# Fitting a minibinder against a sheet of ester cyclase

This site on ester cyclase posed a mixed chemical problem: a binder had to cover hydrophobic side chains spread across several strands while accommodating the acidic and polar groups among them.

Target sequence: MTDRETTIRIAEQMDEFWNERNLALAEEFIAEEFVGHMIGDDDLHGRDEYTAWAEGVAAMFPDFELEFEPMFVEDELLCGQWTLTGTHEGLLPDLGIEPTGKEVEFSGLFIDRLADGRVVEMWHQIDYLTLMQQLGAISE

Starting minibinder, 76 residues: MKKYSFEEIDEMVSEVGELLEKGELVEAATLFMAIATLARANNPISAYYDKEEKSFVLNVYDLETGEIEEFRAKAN

In silico complex, binder last:
């Protein structure tokens, strides 16, 4: 069971890791045996792949910022929604979309399972519909 | 991999709504993500939380019609 102070610390470290690009923090809040279930993509394994994921997002949207709201906490689970704002300036390899230069605002859902003060497992989904509509890849 | 009917998806998503109605937010989020995983053959292209409605929203893409079907899990 993870206490409230530890859950808050992990959420703050996640915010700093992503929004301030403090990638070394993965050693503190991501478990060595981490598994990320990226629905529609390959799983992520370990801290290095979690960090590479963040590097990939920064390559696609170099100016990105994330808002983590809402968040729901119970027992060992931290669930939430992120909303990304940014400018599409890099290849979207999963969708095969070359940079459009368009501003984006889209969201995704995550469930983090916490153990020993770290994220040990994550389930993650993206609102690809909103993203593709904003980029003009599909019509309304 | 099983492709579900829209009635089957709607029934599964309505169970998330029941959990939201009880205030069981983490259980609702967990079930919602499990539904999206189970229904991956239905091409879920969007999953998010609507903060104004306090509802989970799943969109699937129907390859036969080219249309998007929306499912909302909300407390009533």
């Amino acid at each position: 069971m993870t206490d409230r102070e530890t859950t808050i610390r992990i959420a703050e470290q996640m915010d700093e890791f992503w929004n301030e690009r403090n990638l070394a923090l993965a050693e503190e809040f991501i478990a060595e045996e981490f598994v990320g279930h990226m629905i529609g993509d390959d799983d992520l394994h370990g801290r290095d792949e979690y960090t590479a994921w963040a590097e990939g997002v920064a390559a696609m949207f170099p100016d990105f910022e994330l808002e983590f709201e809402p968040m729901f906490v119970e027992d060992e689970l931290l669930c939430g929604q992120w909303t990304l704002t940014g400018t599409h300036e890099g290849l979207l390899p999963d969708l095969g979309i070359e940079p459009t230069g368009k501003e984006v605002e889209f969201s995704g859902l995550f469930i983090d399972r916490l153990a020993d003060g770290r994220v040990v497992e994550m389930w993650h989904q993206i609102d690809y519909l909103t993203l593709m509509q904003q980029l003009g890849a599909i019509s309304e | 991999m099983k492709k579900y009917s829209f009635e089957e998806i709607d029934e599964m998503v309505s169970e998330v709504g029941e959990l939201l109605e009880k205030g069981e937010l983490v259980e609702a989020a967990t079930l919602f993500m499990a539904i999206a995983t189970l229904a991956r053959a239905n091409n879920p292209i969007s999953a998010y939380y609507d903060k104004e409605e306090k509802s989970f929203v799943l969109n699937v893409y129907d390859l036969e019609t080219g249309e998007i079907e929306e499912f909302r899990a909300k407390a009533n």

All structures and binding outcomes described here were computed, not measured. Each step made one mutation in the current lead, the best design up to that point.

## The binder's strands and the start of helix 2

Step 1, I45V, shortened a strand 1 residue that rested on target L129 and made backbone hydrogen bonds to target Y128 and L129. Predicted affinity decreased. Valine kept the backbone bonds but lost the packing, and binder S46 lost its hydrogen bond to target D127. Either loss may have contributed.

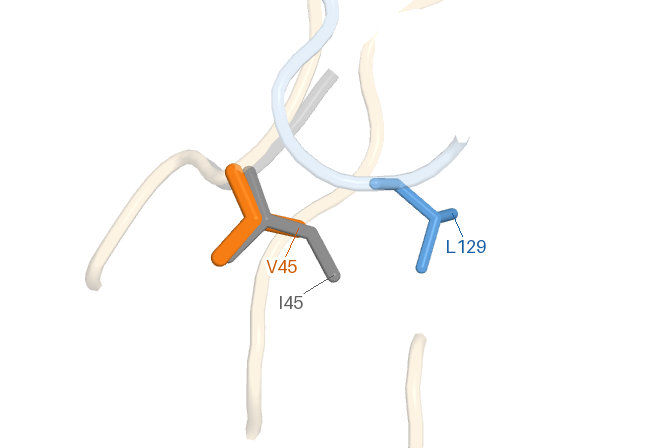
I45V beside target L129, with the old side chain gray, the new one orange and target residues blue. Throughout, dashed lines are the polar contacts of just the one model drawn; the text goes by what most predictions agree on, which may be fewer bonds.

In step 2, L25P replaced a helix 2 leucine lying against target F72. Predicted binding was essentially unchanged, and leucine stayed. Proline still touched F72 and was perhaps tolerated because a helix accommodates it best near its start.

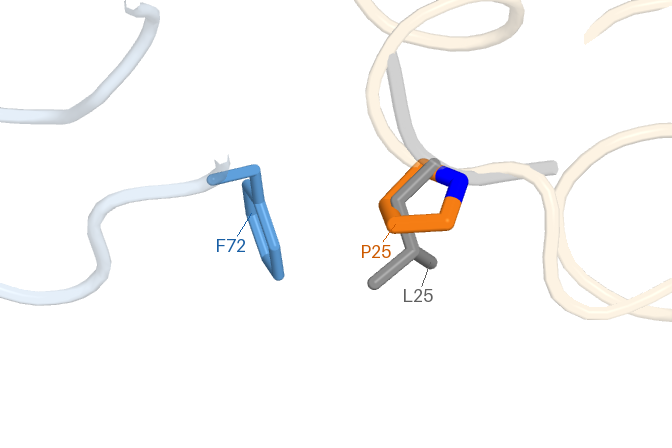
L25P beside target F72.

Step 3, F56I, removed a strand 2 aromatic ring that contacted target L109. The variant ranked far lower. No reliable bound arrangement emerged, so its contacts could not explain why, although the ring may have supported the binder's own fold.

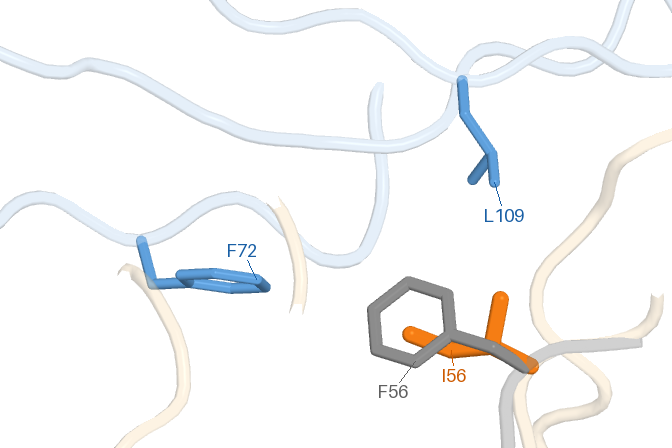
F56I with target F72 and L109.

Also on strand 2, step 4 made N59R, where asparagine had leaned on target L129. This was predicted to strengthen binding greatly, and the variant became the current lead. Arginine only grazed target L129, T130 and Q133, but binder T30, M33 and T37 gained packing against target I111, F110 and I39, respectively. Binder M33 left target H124, and binder I45 lost its Y128 backbone bond and L129 packing on the target. The benefit may therefore have come from a resettling of the wider interface.

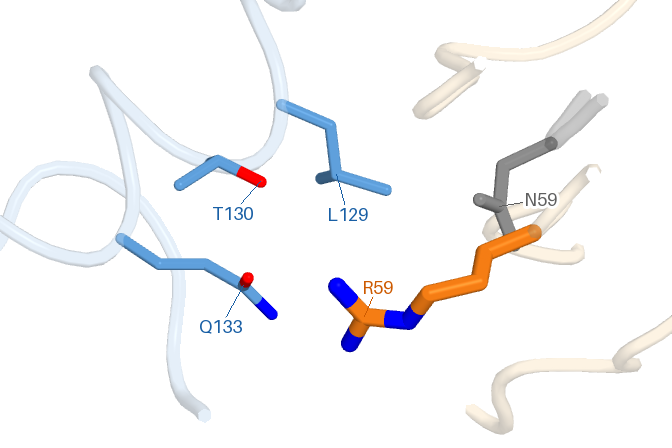
N59R with target L129, T130 and Q133.

Step 5, A47V, enlarged a strand 1 alanine that lightly brushed target L109, Q125 and D127. It came out behind in the prediction. Valine packed against L109 and Q125, but binder T30 lost target I111 and binder M33 lost target I39. The added bulk possibly held helix 2 away from the surface.

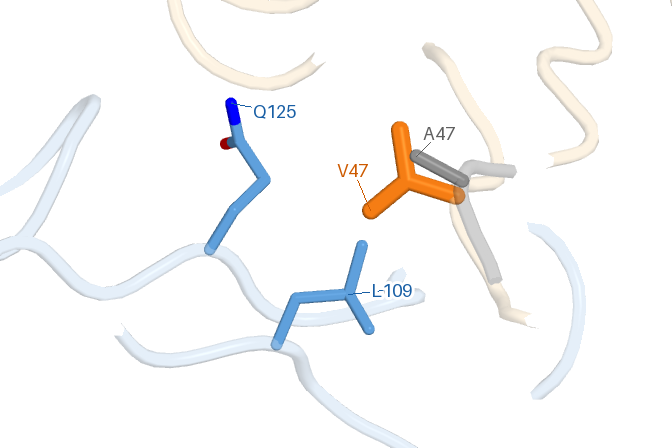
A47V with target L109 and Q125.

## The middle of helix 2

Binder M33 lay among target I39, L109, F110, I111 and Q125, and step 6 changed it by M33Q. Predicted affinity decreased sharply, and the binder could not be placed with confidence. Glutamine is close to methionine in size, so its polar amide was probably ill suited to this largely hydrophobic patch.

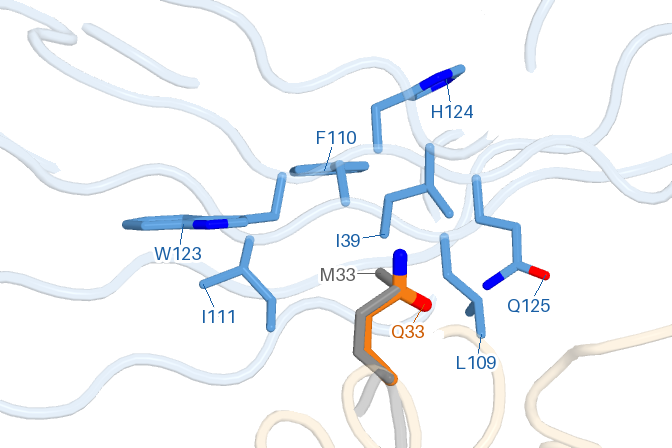
M33Q laid onto the earlier design's pose, among target residues including I39, L109, F110, I111 and Q125.

Step 7, M33W, put a large aromatic ring into the same patch. The variant was predicted to bind far more weakly. Tryptophan touched target I39, I111, W123 and Q125, but not L109 or F110. Together, the two substitutions suggested a need for a side chain both nonpolar and flexible.

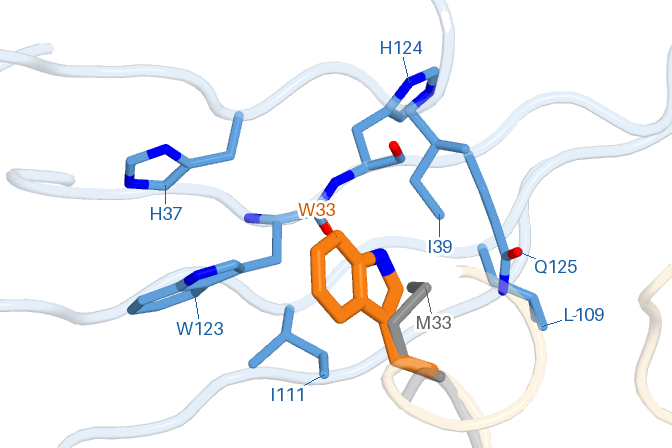
M33W among target residues including I39, L109, I111, W123 and Q125.

In step 8, T30I replaced a threonine resting on target I111. The ranking hardly moved, and the mutation was not kept. Isoleucine held the same contact, suggesting that extra hydrophobicity offered little here. Elsewhere, binder F56 gained target F72 while binder R40 lost target Y128.

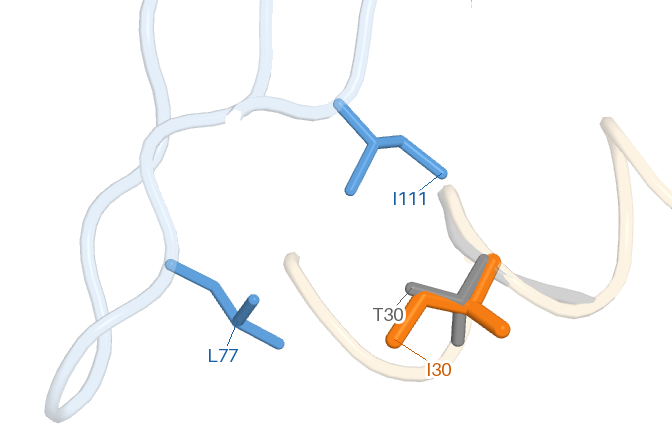
T30I with target L77 and I111.

## The flanks of the site

Step 9, R59Y, exchanged the arginine that skimmed target L129, T130 and Q133. It was predicted to weaken binding. Tyrosine found no lasting partner, and binder Y61 lost its packing against target L129. A long, flexible polar side chain seemed to suit this target helix better than a rigid ring.

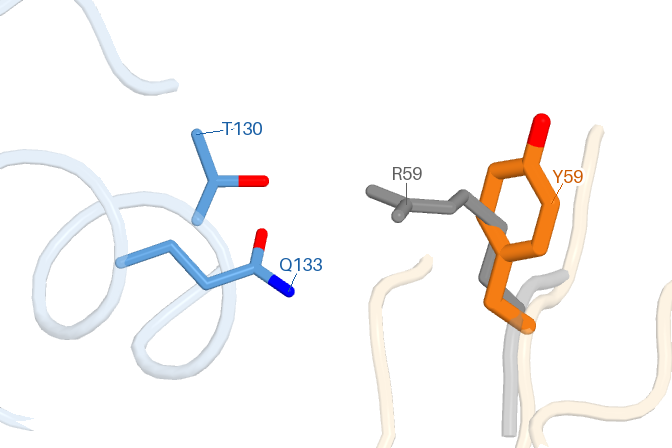
R59Y with target T130 and Q133.

Step 10 made Y49K on strand 1, where tyrosine covered target P70 and F72 and formed a backbone hydrogen bond to target Q81. The variant came out far behind in the prediction. Lysine kept that bond but traded both packing partners for target M71, and binder V26 and T30 also lost contacts. A slender, charged chain was probably a poor substitute for the ring's broad face.

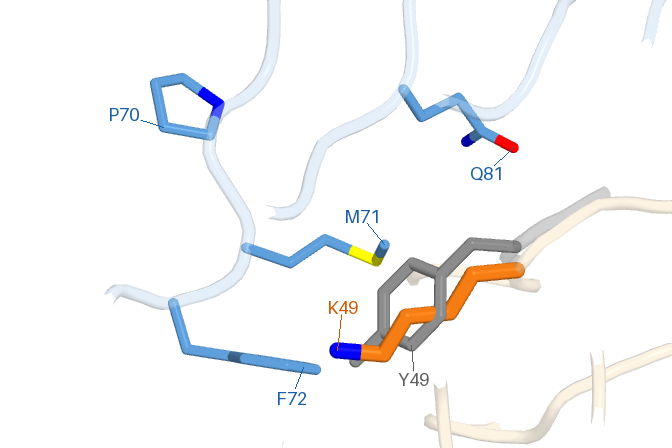
Y49K with target P70, M71, F72 and Q81.

## Across the target's sheet

In step 11, A29F enlarged a helix 2 alanine that touched only target C79. Predicted affinity increased, and F29 joined R59 in the current lead. The ring reached target F72, C79, G80, L109 and I111, while binder V26 gave up C79. Phenylalanine likely filled hydrophobic space left empty by alanine, helped by the absence of a side chain on G80.

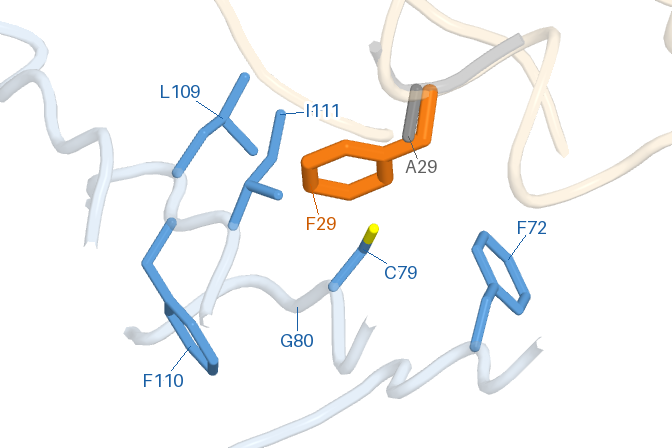
A29F with target F72, C79, G80, L109, F110 and I111.

Step 12, I45W, changed a strand 1 residue that by then made only a backbone hydrogen bond to target L129. The variant ranked much lower. Tryptophan preserved that bond and reached target Q125, and other contacts appeared, but binder S46 lost its hydrogen bond to target T130. The contacts did not explain the size of the drop, though both replacements of I45 had disturbed its neighbour S46.

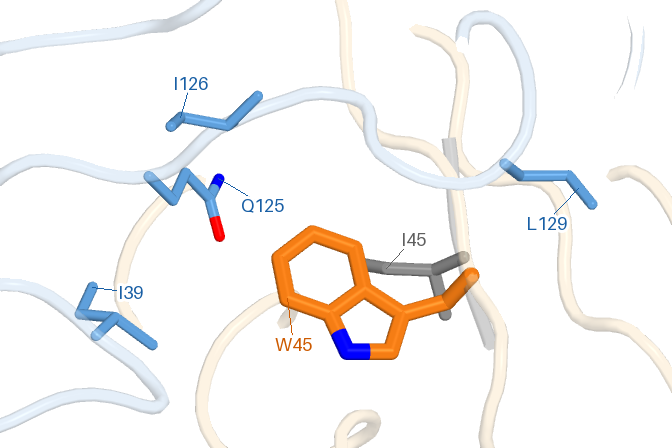
I45W with target I39, Q125, I126 and L129.

Step 13 introduced V26F in helix 2, where valine nestled among target F72, V73, E74 and L77. This design was predicted to bind more weakly. The ring gained target C79 but lost F72 and V73, and binder Y49 also parted from F72. With binder F29 a turn away, another ring may have crowded the patch.

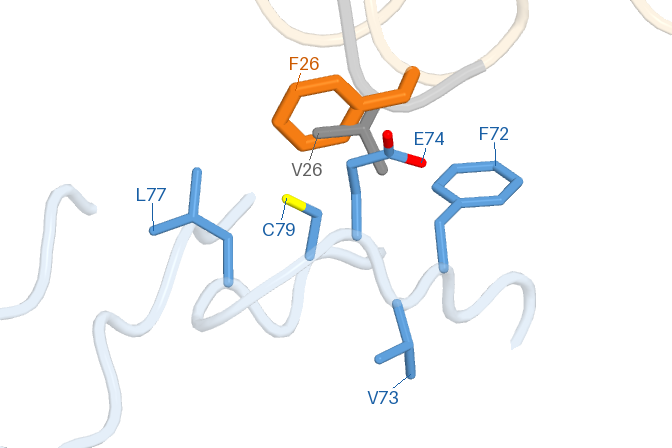
V26F with target F72, V73, E74, L77 and C79.

## Along the length of helix 2

In step 14, L25M altered the leucine beside target F72. Predicted affinity stayed about level, and the current lead was retained. Methionine apparently did the same job against F72, while binder V26 regained target C79 and binder Y49 lost F72.

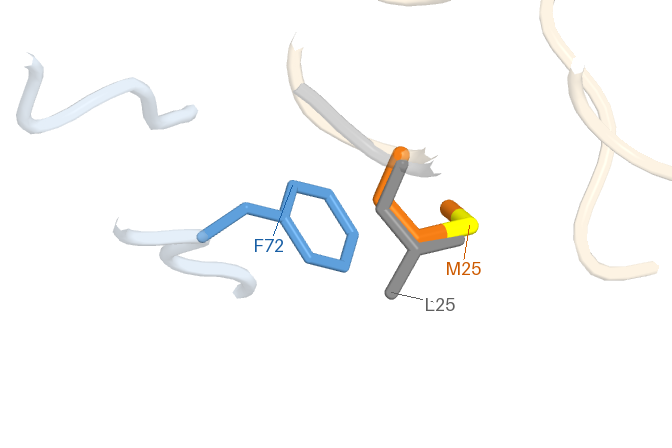
L25M beside target F72.

Step 15, R40Y, replaced an arginine lying against target loop residue I39. It ranked lower. Tyrosine touched target I39 and G40, while binder M33 exchanged target F110 for W123 and H124. That shift may have mattered, but the contacts gave no clear explanation.

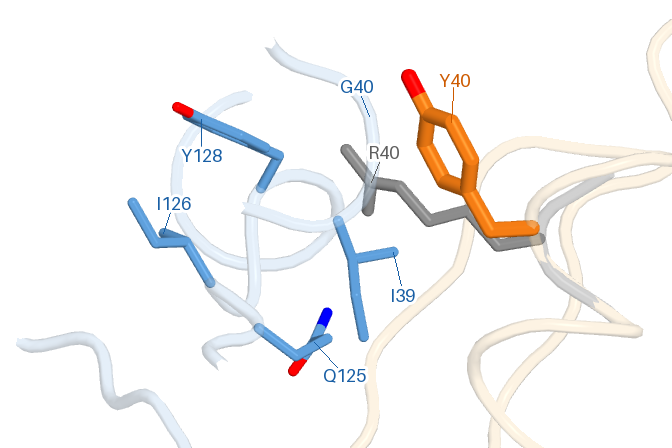
R40Y with target I39, G40, Q125, I126 and Y128.

Step 16, L25Y, put a ring in place of the leucine touching target F72. The prediction was effectively a tie, so leucine remained. Tyrosine met F72 and nothing new, suggesting an edge position with little preference for shape.

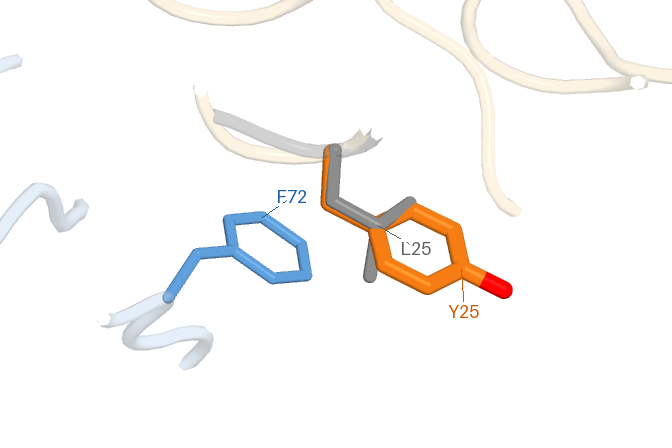
L25Y beside target F72.

In step 17, F32P replaced a ring that sat against target L109. This was predicted to weaken binding severely. Proline made no persistent target contact, and binder V26 lost target V73 and L77. Besides removing the ring, proline probably distorted the helix, whose interior needs the backbone hydrogen bond that proline cannot donate.

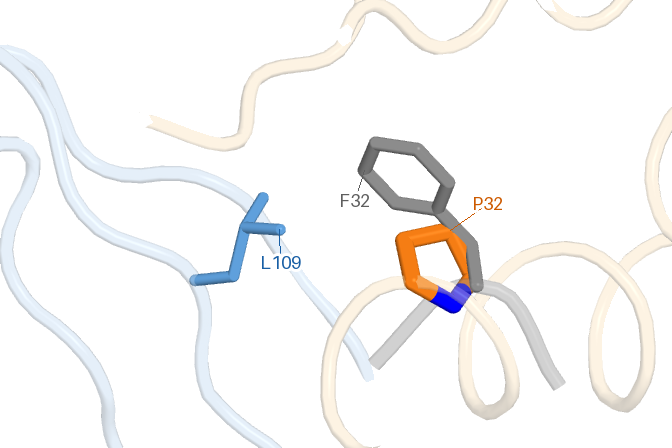
F32P beside target L109.

## The whole interface

The best design carried N59R and A29F. It ranked far higher than the start, and its interface was modelled with confidence.

Final sequence: MKKYSFEEIDEMVSEVGELLEKGELVEAFTLFMAIATLARANNPISAYYDKEEKSFVLRVYDLETGEIEEFRAKAN

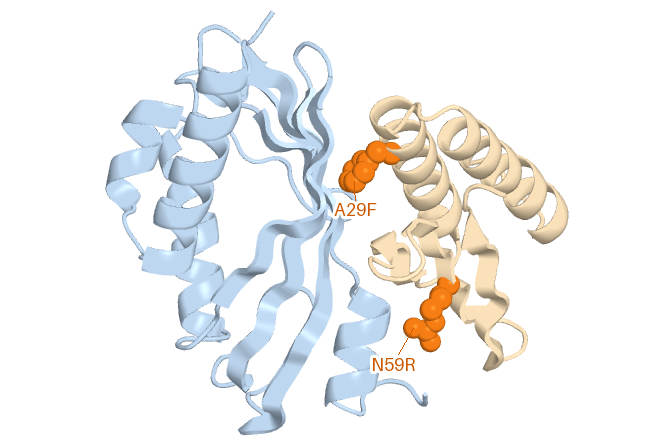
The final complex, with the target pale blue, the binder pale orange and the changed binder side chains F29 and R59 as orange spheres.

The predictions favored a binder whose helix 2 matched the target's hydrophobic sheet in shape: compact V26 near target V73 and L77, aromatic F29 over target C79 and G80, F32 against target L109, and flexible, nonpolar M33 among target I39, L109 and I111. Binder positions 25 and 30 accepted the substitutions tried without benefit.

On the binder's strands, the predictions favored rings at Y49 and F56, a small residue at 47, and isoleucine at 45, whose backbone paired with target L129. Long, polar arginine was preferred at 59, where it hydrogen-bonded to target Q133 in the final model, and also at helix position 40. They argued against an amide or bulky ring at 33, lysine at 49, proline within helix 2, and extra bulk at 26, 45 or 47, even when that bulk made new contacts.